The target is an avidin family protein from Pseudomonadota, possibly a single domain of it.

Target sequence: MARDRVLRRCVMNWIGTWRNQYGSTLSITDDKEGAIRGVFSTALQDSAFFGHDLPVSGVWFGDCINFAFGISNDRVTVICSFTGMLRDGKLQTVWHVVTSQAPRQGSRSSESGWAHAVQTNADTFERVAG

Starting nanobody, numbered sequentially along the chain: QVQLQQSGGGLVQAGGSLRLSCAASGRTSDILYTGWFRQAPGKEREFVGGISLLSDITTYADSVRGRFTISRDDAKATVYLQMNSLKPEDTAVYYCATILASNIFKPGDEGKIWGQGTQVTVSS

Co-folded model of the target and the binder:
């Protein structure tokens, strides 16, 4: 029964380039079998992610989608995840970022508790013609 | 909360140097990026340069590239702007600003935490 529902699922074509309201791009290159793979790049020069082509991975079912990326070094680790749906020709998303950072030298208290390590907001993407 | 305290600045002759400091306090673990901006009288605030804590990439506006250098001291939660070969057109109030995770995809001044500003005056 679950297998039959997957086989009858509406097939979406997610492949292509999507651009958010700030000009940053999501290029989806693979959407086979409910998977998402691609690259995210910010257009914002004053963004912490500027200068990176960030590989994304995620899932989709019909008009709903998730994709995430991360970056890490010896001081900080970040995961950002987007969950959204198509509405009125636009991909409407909410996103969550978690940040894990090593305590600063000399600190006597935790710099980052769970409640303070998670942040969220929303982005809208439109498909770029092509 | 994150708060930024700026120091440095002042009056210097053309060709001289200054170092500005931007010290962060509070929940500094939320900071992903620190940038420097400046505003001359009657002009819009403009980007000077910044440093990402994610990538260690520094970025500079064309007008200061090669003359200004951004560095950080993690133990003091402080970011520095070393300004060399100063010109009269560098005269402005300089601001540091941090970008928290909640604003990593938004442009402009919205969502930044700002320092109080530091006057830099370069005489000819």
């Amino acid at each position: 029964m679950a297998r039959d529902r997957v086989l009858r699922r509406c097939v979406m074509n997610w492949i292509g380039t999507w651009r958010n309201q700030y000009g940053s791009t999501l290029s989806i290159t693979d959407d086979k079998e409910g998977a998402i793979r691609g690259v995210f790049s910010t257009a914002l020069q004053d963004s912490a992610f500027f200068g990176h082509d960030l590989p994304v991975s995620g899932v989709w079912f019909g008009d709903c989608i998730n994709f995430a990326f991360g970056i890490s070094n010896d001081r900080v680790t970040v995961i950002c995840s987007f969950t959204g749906m198509l509405r009125d020709g636009k991909l409407q998303t909410v996103w969550h970022v978690v940040t894990s950072q090593a305590p600063r030298q000399g600190s006597r208290s935790s710099e980052s508790g769970w409640a303070h390590a998670v942040q969220t907001n929303a982005d809208t993407f439109e498909r770029v013609a092509g | 909360q994150v708060q930024l305290q700026q120091s440095g600045g002042g009056l210097v002759q053309a060709g001289g140097s200054l170092r500005l400091s931007c010290a962060a306090s509070g929940r500094t673990s939320d900071i992903l990026y620190t940038g420097w901006f400046r505003q001359a009288p009657g002009k819009e605030r403009e980007f000077v340069g910044g440093i990402s804590l994610l990538s260690d990439i520094t970025t500079y506006a064309d007008s200061v590239r090669g003359r200004f250098t951004i560095s950080r001291d993690d133990a003091k939660a402080t970011v520095y702007l070393q300004m060399n070969s100063l010109k009269p057109e560098d005269t402005a109030v300089y601001y540091c600003a941090t970008i928290l995770a909640s604003n990593i995809f938004k442009p402009g001044d919205e969502g930044k935490i700002w320092g109080q500003g530091t006057q830099v005056t370069v005489s000819s």

Every structure and ranking here is a computer's prediction of the interface, and none comes from an experiment.

What happens when the binder's CDR1 loses a side chain through p.Asp30Gly? The mutant ranks level with the starting design, which remains the current lead. Asp30 only grazes the target's Gln101, and glycine has no lasting contact, so there seems to be little to lose. Elsewhere, binder Ser55 gains a hydrogen bond to target His52, while binder Ile104 leaves target Val97.

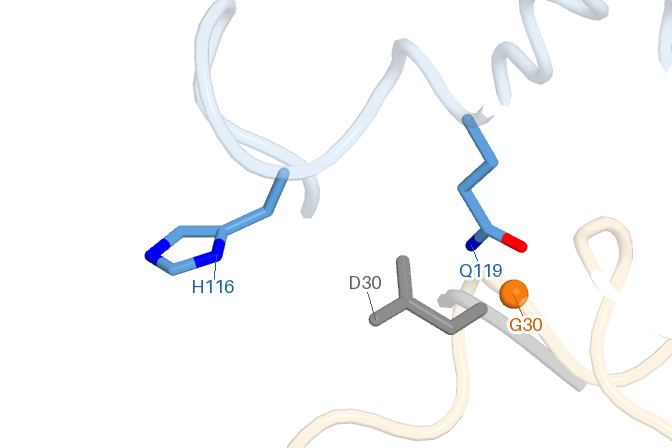
The site of p.Asp30Gly near target His116 and Gln119, with the old side chain in gray, the new in orange and target residues in blue. Throughout, dashed lines are the polar contacts of just the one model drawn; some don't hold up in repeat predictions, and the text doesn't count them.

How does p.Ser55Leu, in CDR2, compare? It ranks about the same and is not kept. Serine rests against the target's His52, and the longer, nonpolar leucine also reaches Phe49 and Ile71. Those are suitable hydrophobic partners, yet the added contact brings no advantage in this design.

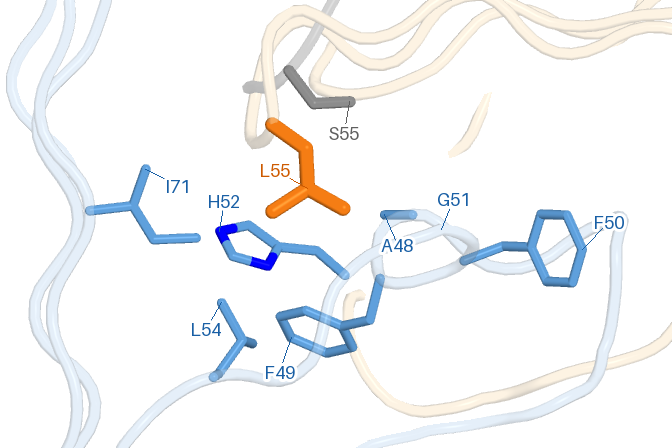
The p.Ser55Leu mutation with target Phe49, His52, Ile71 and their neighbours.

What about exchanging one aromatic ring for another in CDR1, with p.Tyr33Trp? This mutant ranks better and becomes the current lead. Both residues lie against the target loop at Asp46, Ser47 and Ala48. Since the partners are unchanged, the benefit may come from the broader indole covering that loop more fully. Binder Ile104 also trades target Val97 for Trp95, and binder Arg72 comes to rest against target Arg75.

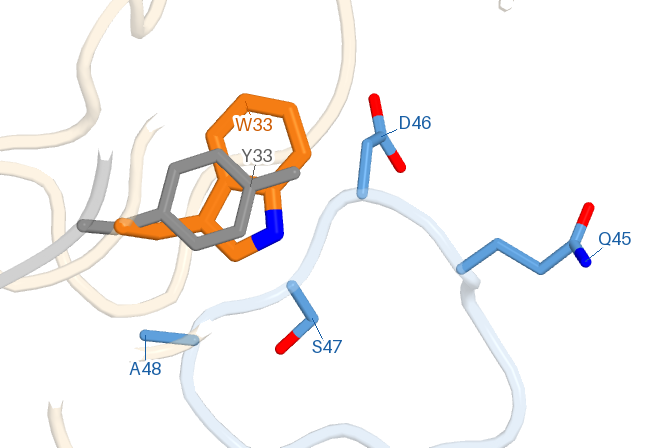
The p.Tyr33Trp mutation beside the target loop from Gln45 to Ala48.

Does reversing a CDR1 charge with p.Arg27Asp matter? The ranking hardly moves, and Arg27 stays. The arginine just brushes the target's His116 and Ala117, while aspartate keeps no regular partner. A few contacts come and go elsewhere, but this position appears too peripheral for its charge to count.

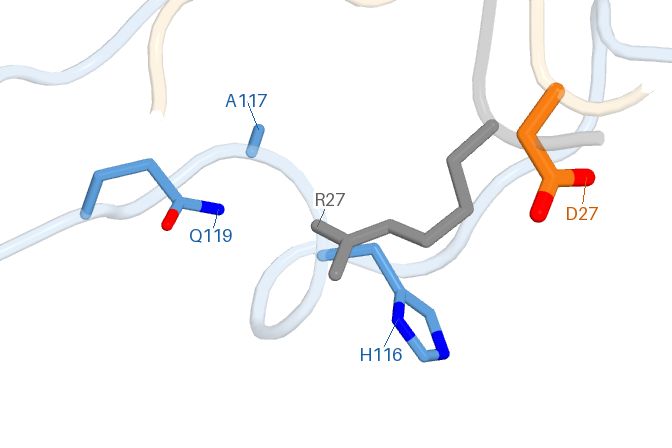
The p.Arg27Asp mutation near target His116, Ala117 and Gln119.

What does an added hydroxyl do in CDR3, through p.Phe105Tyr? The mutant ranks alongside the current lead and is set aside. Phe105 sits in a largely aromatic pocket formed by the target's Phe40, Phe49, Phe69, Cys80, Phe82 and Trp95, with Asp123 next to it. Tyrosine keeps most of these partners, exchanges Phe69 for Val97, and hydrogen-bonds to target Asn20 and Asp123. A buried hydroxyl must give up its bonds to water, so the new ones may only repay that cost.

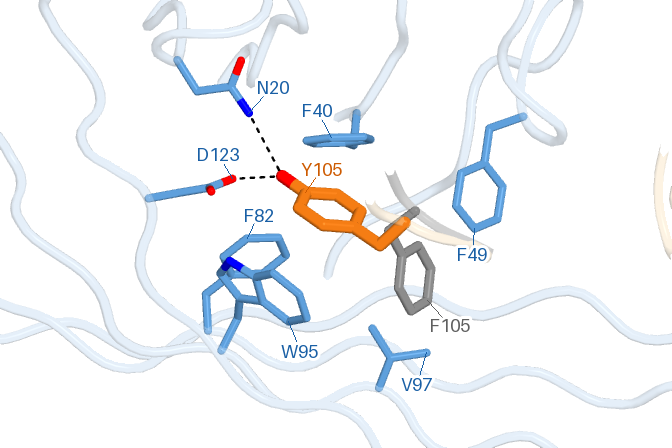
The p.Phe105Tyr mutation among target Asn20, Phe40, Phe49, Phe82, Trp95, Val97 and Asp123, with the old binder laid onto the new pose.

How does a long, charged side chain fare in CDR2, with p.Ser55Arg? It ranks no better and no worse, so serine remains. Arginine keeps the contact with target His52, adds a hydrogen bond to it, and reaches Ile71. The binder also shifts on the target: its Ile57, for example, moves from target Gly51 to His52, and its Leu54 loses target Val78. The gains and losses may simply cancel.

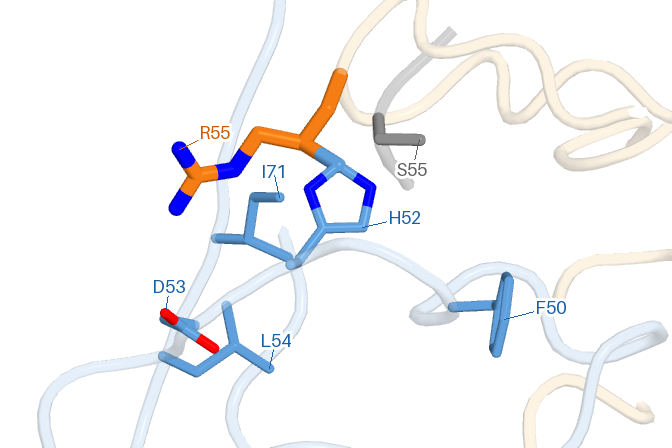
The p.Ser55Arg mutation with target Phe50, His52, Asp53, Leu54 and Ile71.

What follows from replacing a CDR3 proline, as in p.Pro107Ile? The result ranks better and takes over as the current lead, with Trp33 retained. Isoleucine meets the same target residues as proline, Tyr22 and Leu44. Its branched hydrocarbon may fit them more snugly, or removing the proline ring may let the loop settle differently. Further off, binder Ser55 gains a hydrogen bond to the backbone of target Phe50, and binder Ile57 now leans on that residue.

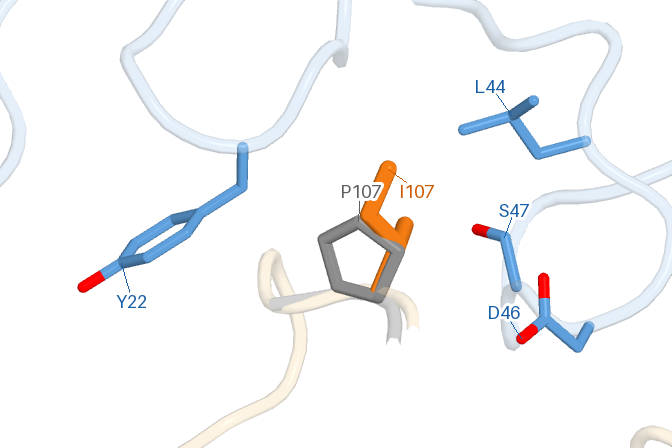
The p.Pro107Ile mutation with target Tyr22, Leu44, Asp46 and Ser47.

How does p.Asp30Gly fare with Trp33 and Ile107 in place? Here it ranks worse, and the aspartate stays. Asp30 skims the target's Gln101, His116 and Gln119, whereas glycine skims only Gln101. The newly gained contacts of binder Ser55 and Ile57 with target Phe50 disappear, although binder Thr59 picks up that residue. Such faint local contacts do not readily explain the drop, which may be indirect.

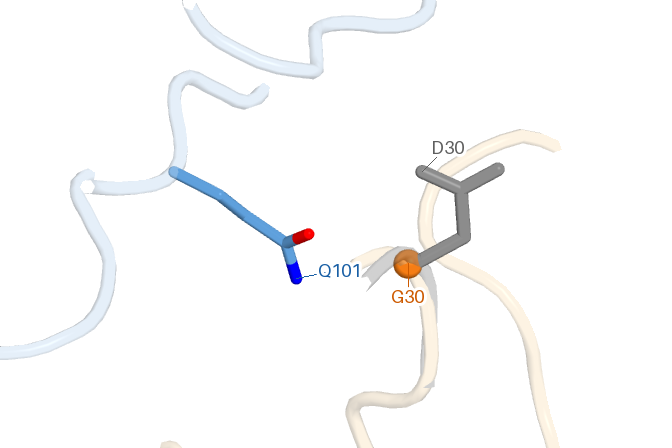
The p.Asp30Gly mutation near target Gln101, with the old binder laid onto the new pose.

What if CDR3 gives up a whole aromatic ring, through p.Phe105Gly? The mutant ranks better, and Gly105 is carried forward in the new current lead. The ring's extensive contacts in the target pocket vanish, leaving glycine in only glancing contact with Trp95, Val97, Gln119 and Asn121. The binder repositions: its Asp30 hydrogen-bonds to target Gln101 and its Leu32 meets target Val76, while its Ser55 loses the bond to target Phe50.

The lost contacts cannot account for an improvement. One possible reading is that a ring here, whether phenylalanine or tyrosine, holds the binder in one position, and a small, flexible glycine allows a better overall fit.

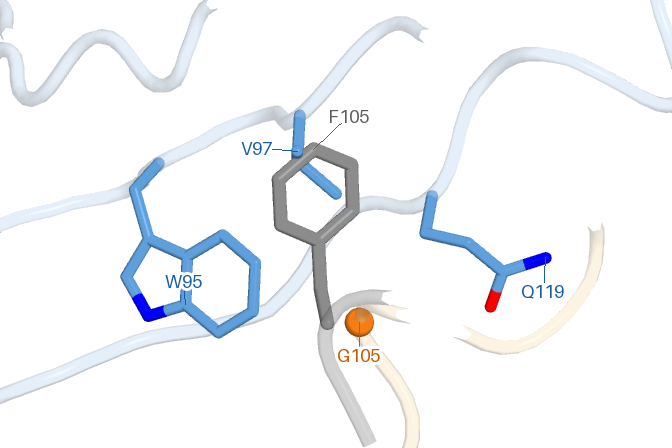
The p.Phe105Gly mutation near target Trp95, Val97 and Gln119, with the old binder laid onto the new pose.

What does p.Ser55Leu do in this shifted pose? It ranks better this time and joins the current lead. Serine touches and hydrogen-bonds to the target's His52; leucine gives up that bond but nestles against Phe49, His52 and Ile71. Binder Lys112 also gains a hydrogen bond to the backbone of target Asp46, while binder Ser52 and Ile104 loosen from target Ala48 and Val78, respectively.

Leucine has the same partners here as when it made no difference. Its value therefore seems to depend on the intervening mutations, perhaps because they change how closely it meets this hydrophobic patch.

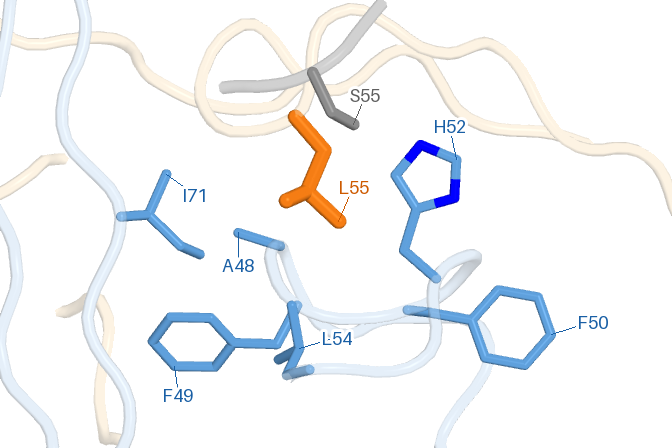
The p.Ser55Leu mutation with target Ala48, Phe49, Phe50, His52, Leu54 and Ile71.

Does a ring at a nearby CDR2 position, p.Leu53Phe, change anything? The ranking is essentially unchanged, so Leu53 is retained. Both residues hydrogen-bond to the target's Asn73 through their backbone, which does not require a particular side chain. Phenylalanine also lies against target Arg75, a reasonable pairing of ring and cation that earns nothing evident here.

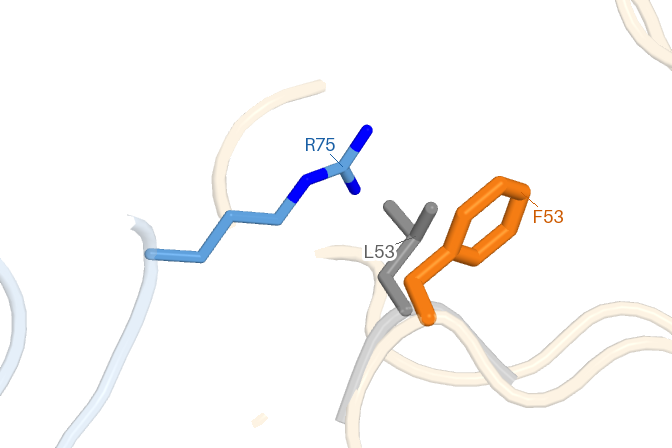
The p.Leu53Phe mutation beside target Arg75.

Where does p.Asp30Gly land once Gly105 and Leu55 are present? It ranks even with the current lead and is not adopted. Aspartate and glycine alike make only fleeting contact with the target's Gln101. With two ties and one loss, this mutation shows how an effect can vary with the rest of the binder.

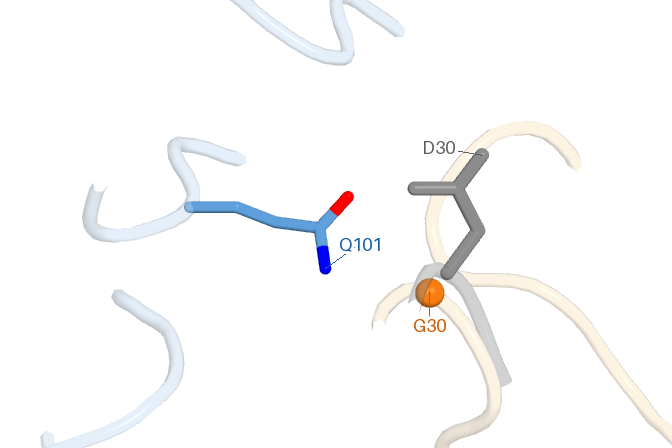
The p.Asp30Gly mutation beside target Gln101.

What comes of making CDR2 more hydrophobic with p.Thr58Ile? The mutant ranks much the same, and threonine stays. Neither side chain has a persistent contact with the target, so the extra nonpolar surface has nothing to cover. Binder Ile57 loses its contact with target His52, and binder Lys106 its backbone bond to target Gln119, without a clear penalty.

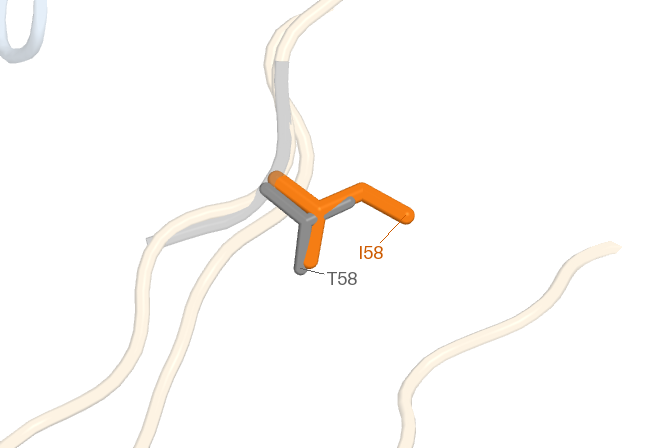
The p.Thr58Ile mutation, with no target residue close enough to be drawn.

Does the kind of positive charge matter in CDR3, as in p.Lys106Arg? The two rank about equally, and lysine is kept. Lys106 hydrogen-bonds through its backbone to the target's Gln119, whereas arginine rests against that residue without the bond. Neither forms a salt bridge, so this looks like one modest contact traded for another.

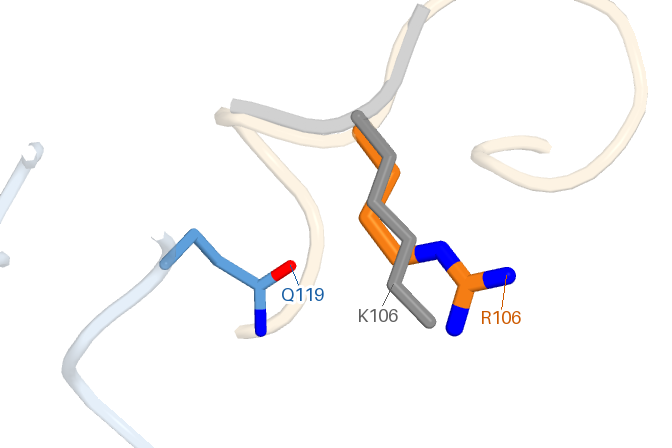
The p.Lys106Arg mutation beside target Gln119.

And a bulky hydrophobic residue in CDR1, through p.Asp30Phe? It ranks on a par with the current lead, which stands. Phenylalanine, like aspartate, scarcely reaches the target's Gln101, and the ring apparently finds no surface to settle on.

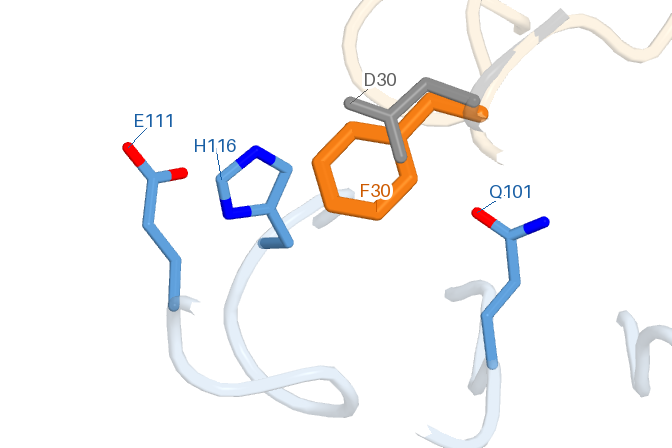
The p.Asp30Phe mutation near target Gln101, Glu111 and His116.

The best design overall carries p.Tyr33Trp, p.Ser55Leu, p.Phe105Gly and p.Pro107Ile. It ranks far better than the starting nanobody, although its interface is predicted with only moderate confidence.

Final sequence: QVQLQQSGGGLVQAGGSLRLSCAASGRTSDILWTGWFRQAPGKEREFVGGISLLLDITTYADSVRGRFTISRDDAKATVYLQMNSLKPEDTAVYYCATILASNIGKIGDEGKIWGQGTQVTVSS

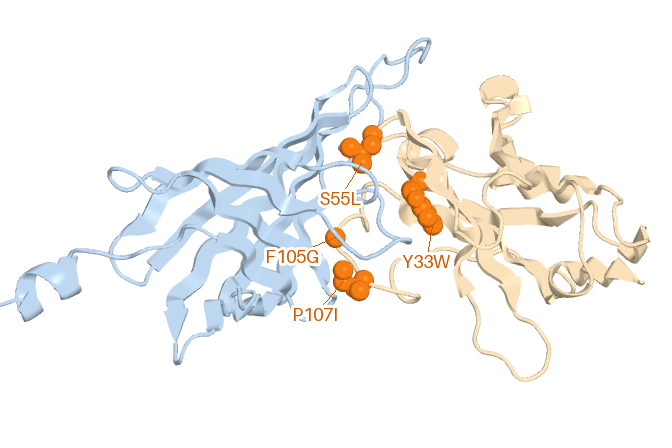
The whole final complex, with the target in pale blue, the binder in pale orange and the side chains that differ from the start as orange spheres.

So what does this target want from a binder? The predictions favor nonpolar side chains along its loop from Leu44 to His52 and the surfaces beside it. That means a broad aromatic at binder position 33 against target Asp46 and Ala48, and a branched aliphatic at 107 against target Tyr22 and Leu44. Binder Leu54, Leu55 and Ile104 surround target Phe49, with Leu55 helping only once the other mutations are present. At binder position 105, glycine is preferred to a pocket-filling ring.

Polar contacts complete the modelled interface, though most were never tested by mutation. Binder Lys112 forms a salt bridge with target Asp46, the backbone of binder residues 53 and 54 bonds to target Asn73, and that of 102, 105 and 106 bonds to target Gln119.

The predictions give no reason to add bulk at binder positions 30, 53 or 58, or to reverse the charge at 27. Glycine at 30 is best avoided, since it never helps and once hurts. Above all, they caution against judging a side chain by how many contacts it makes, because its worth can depend on how the whole binder sits.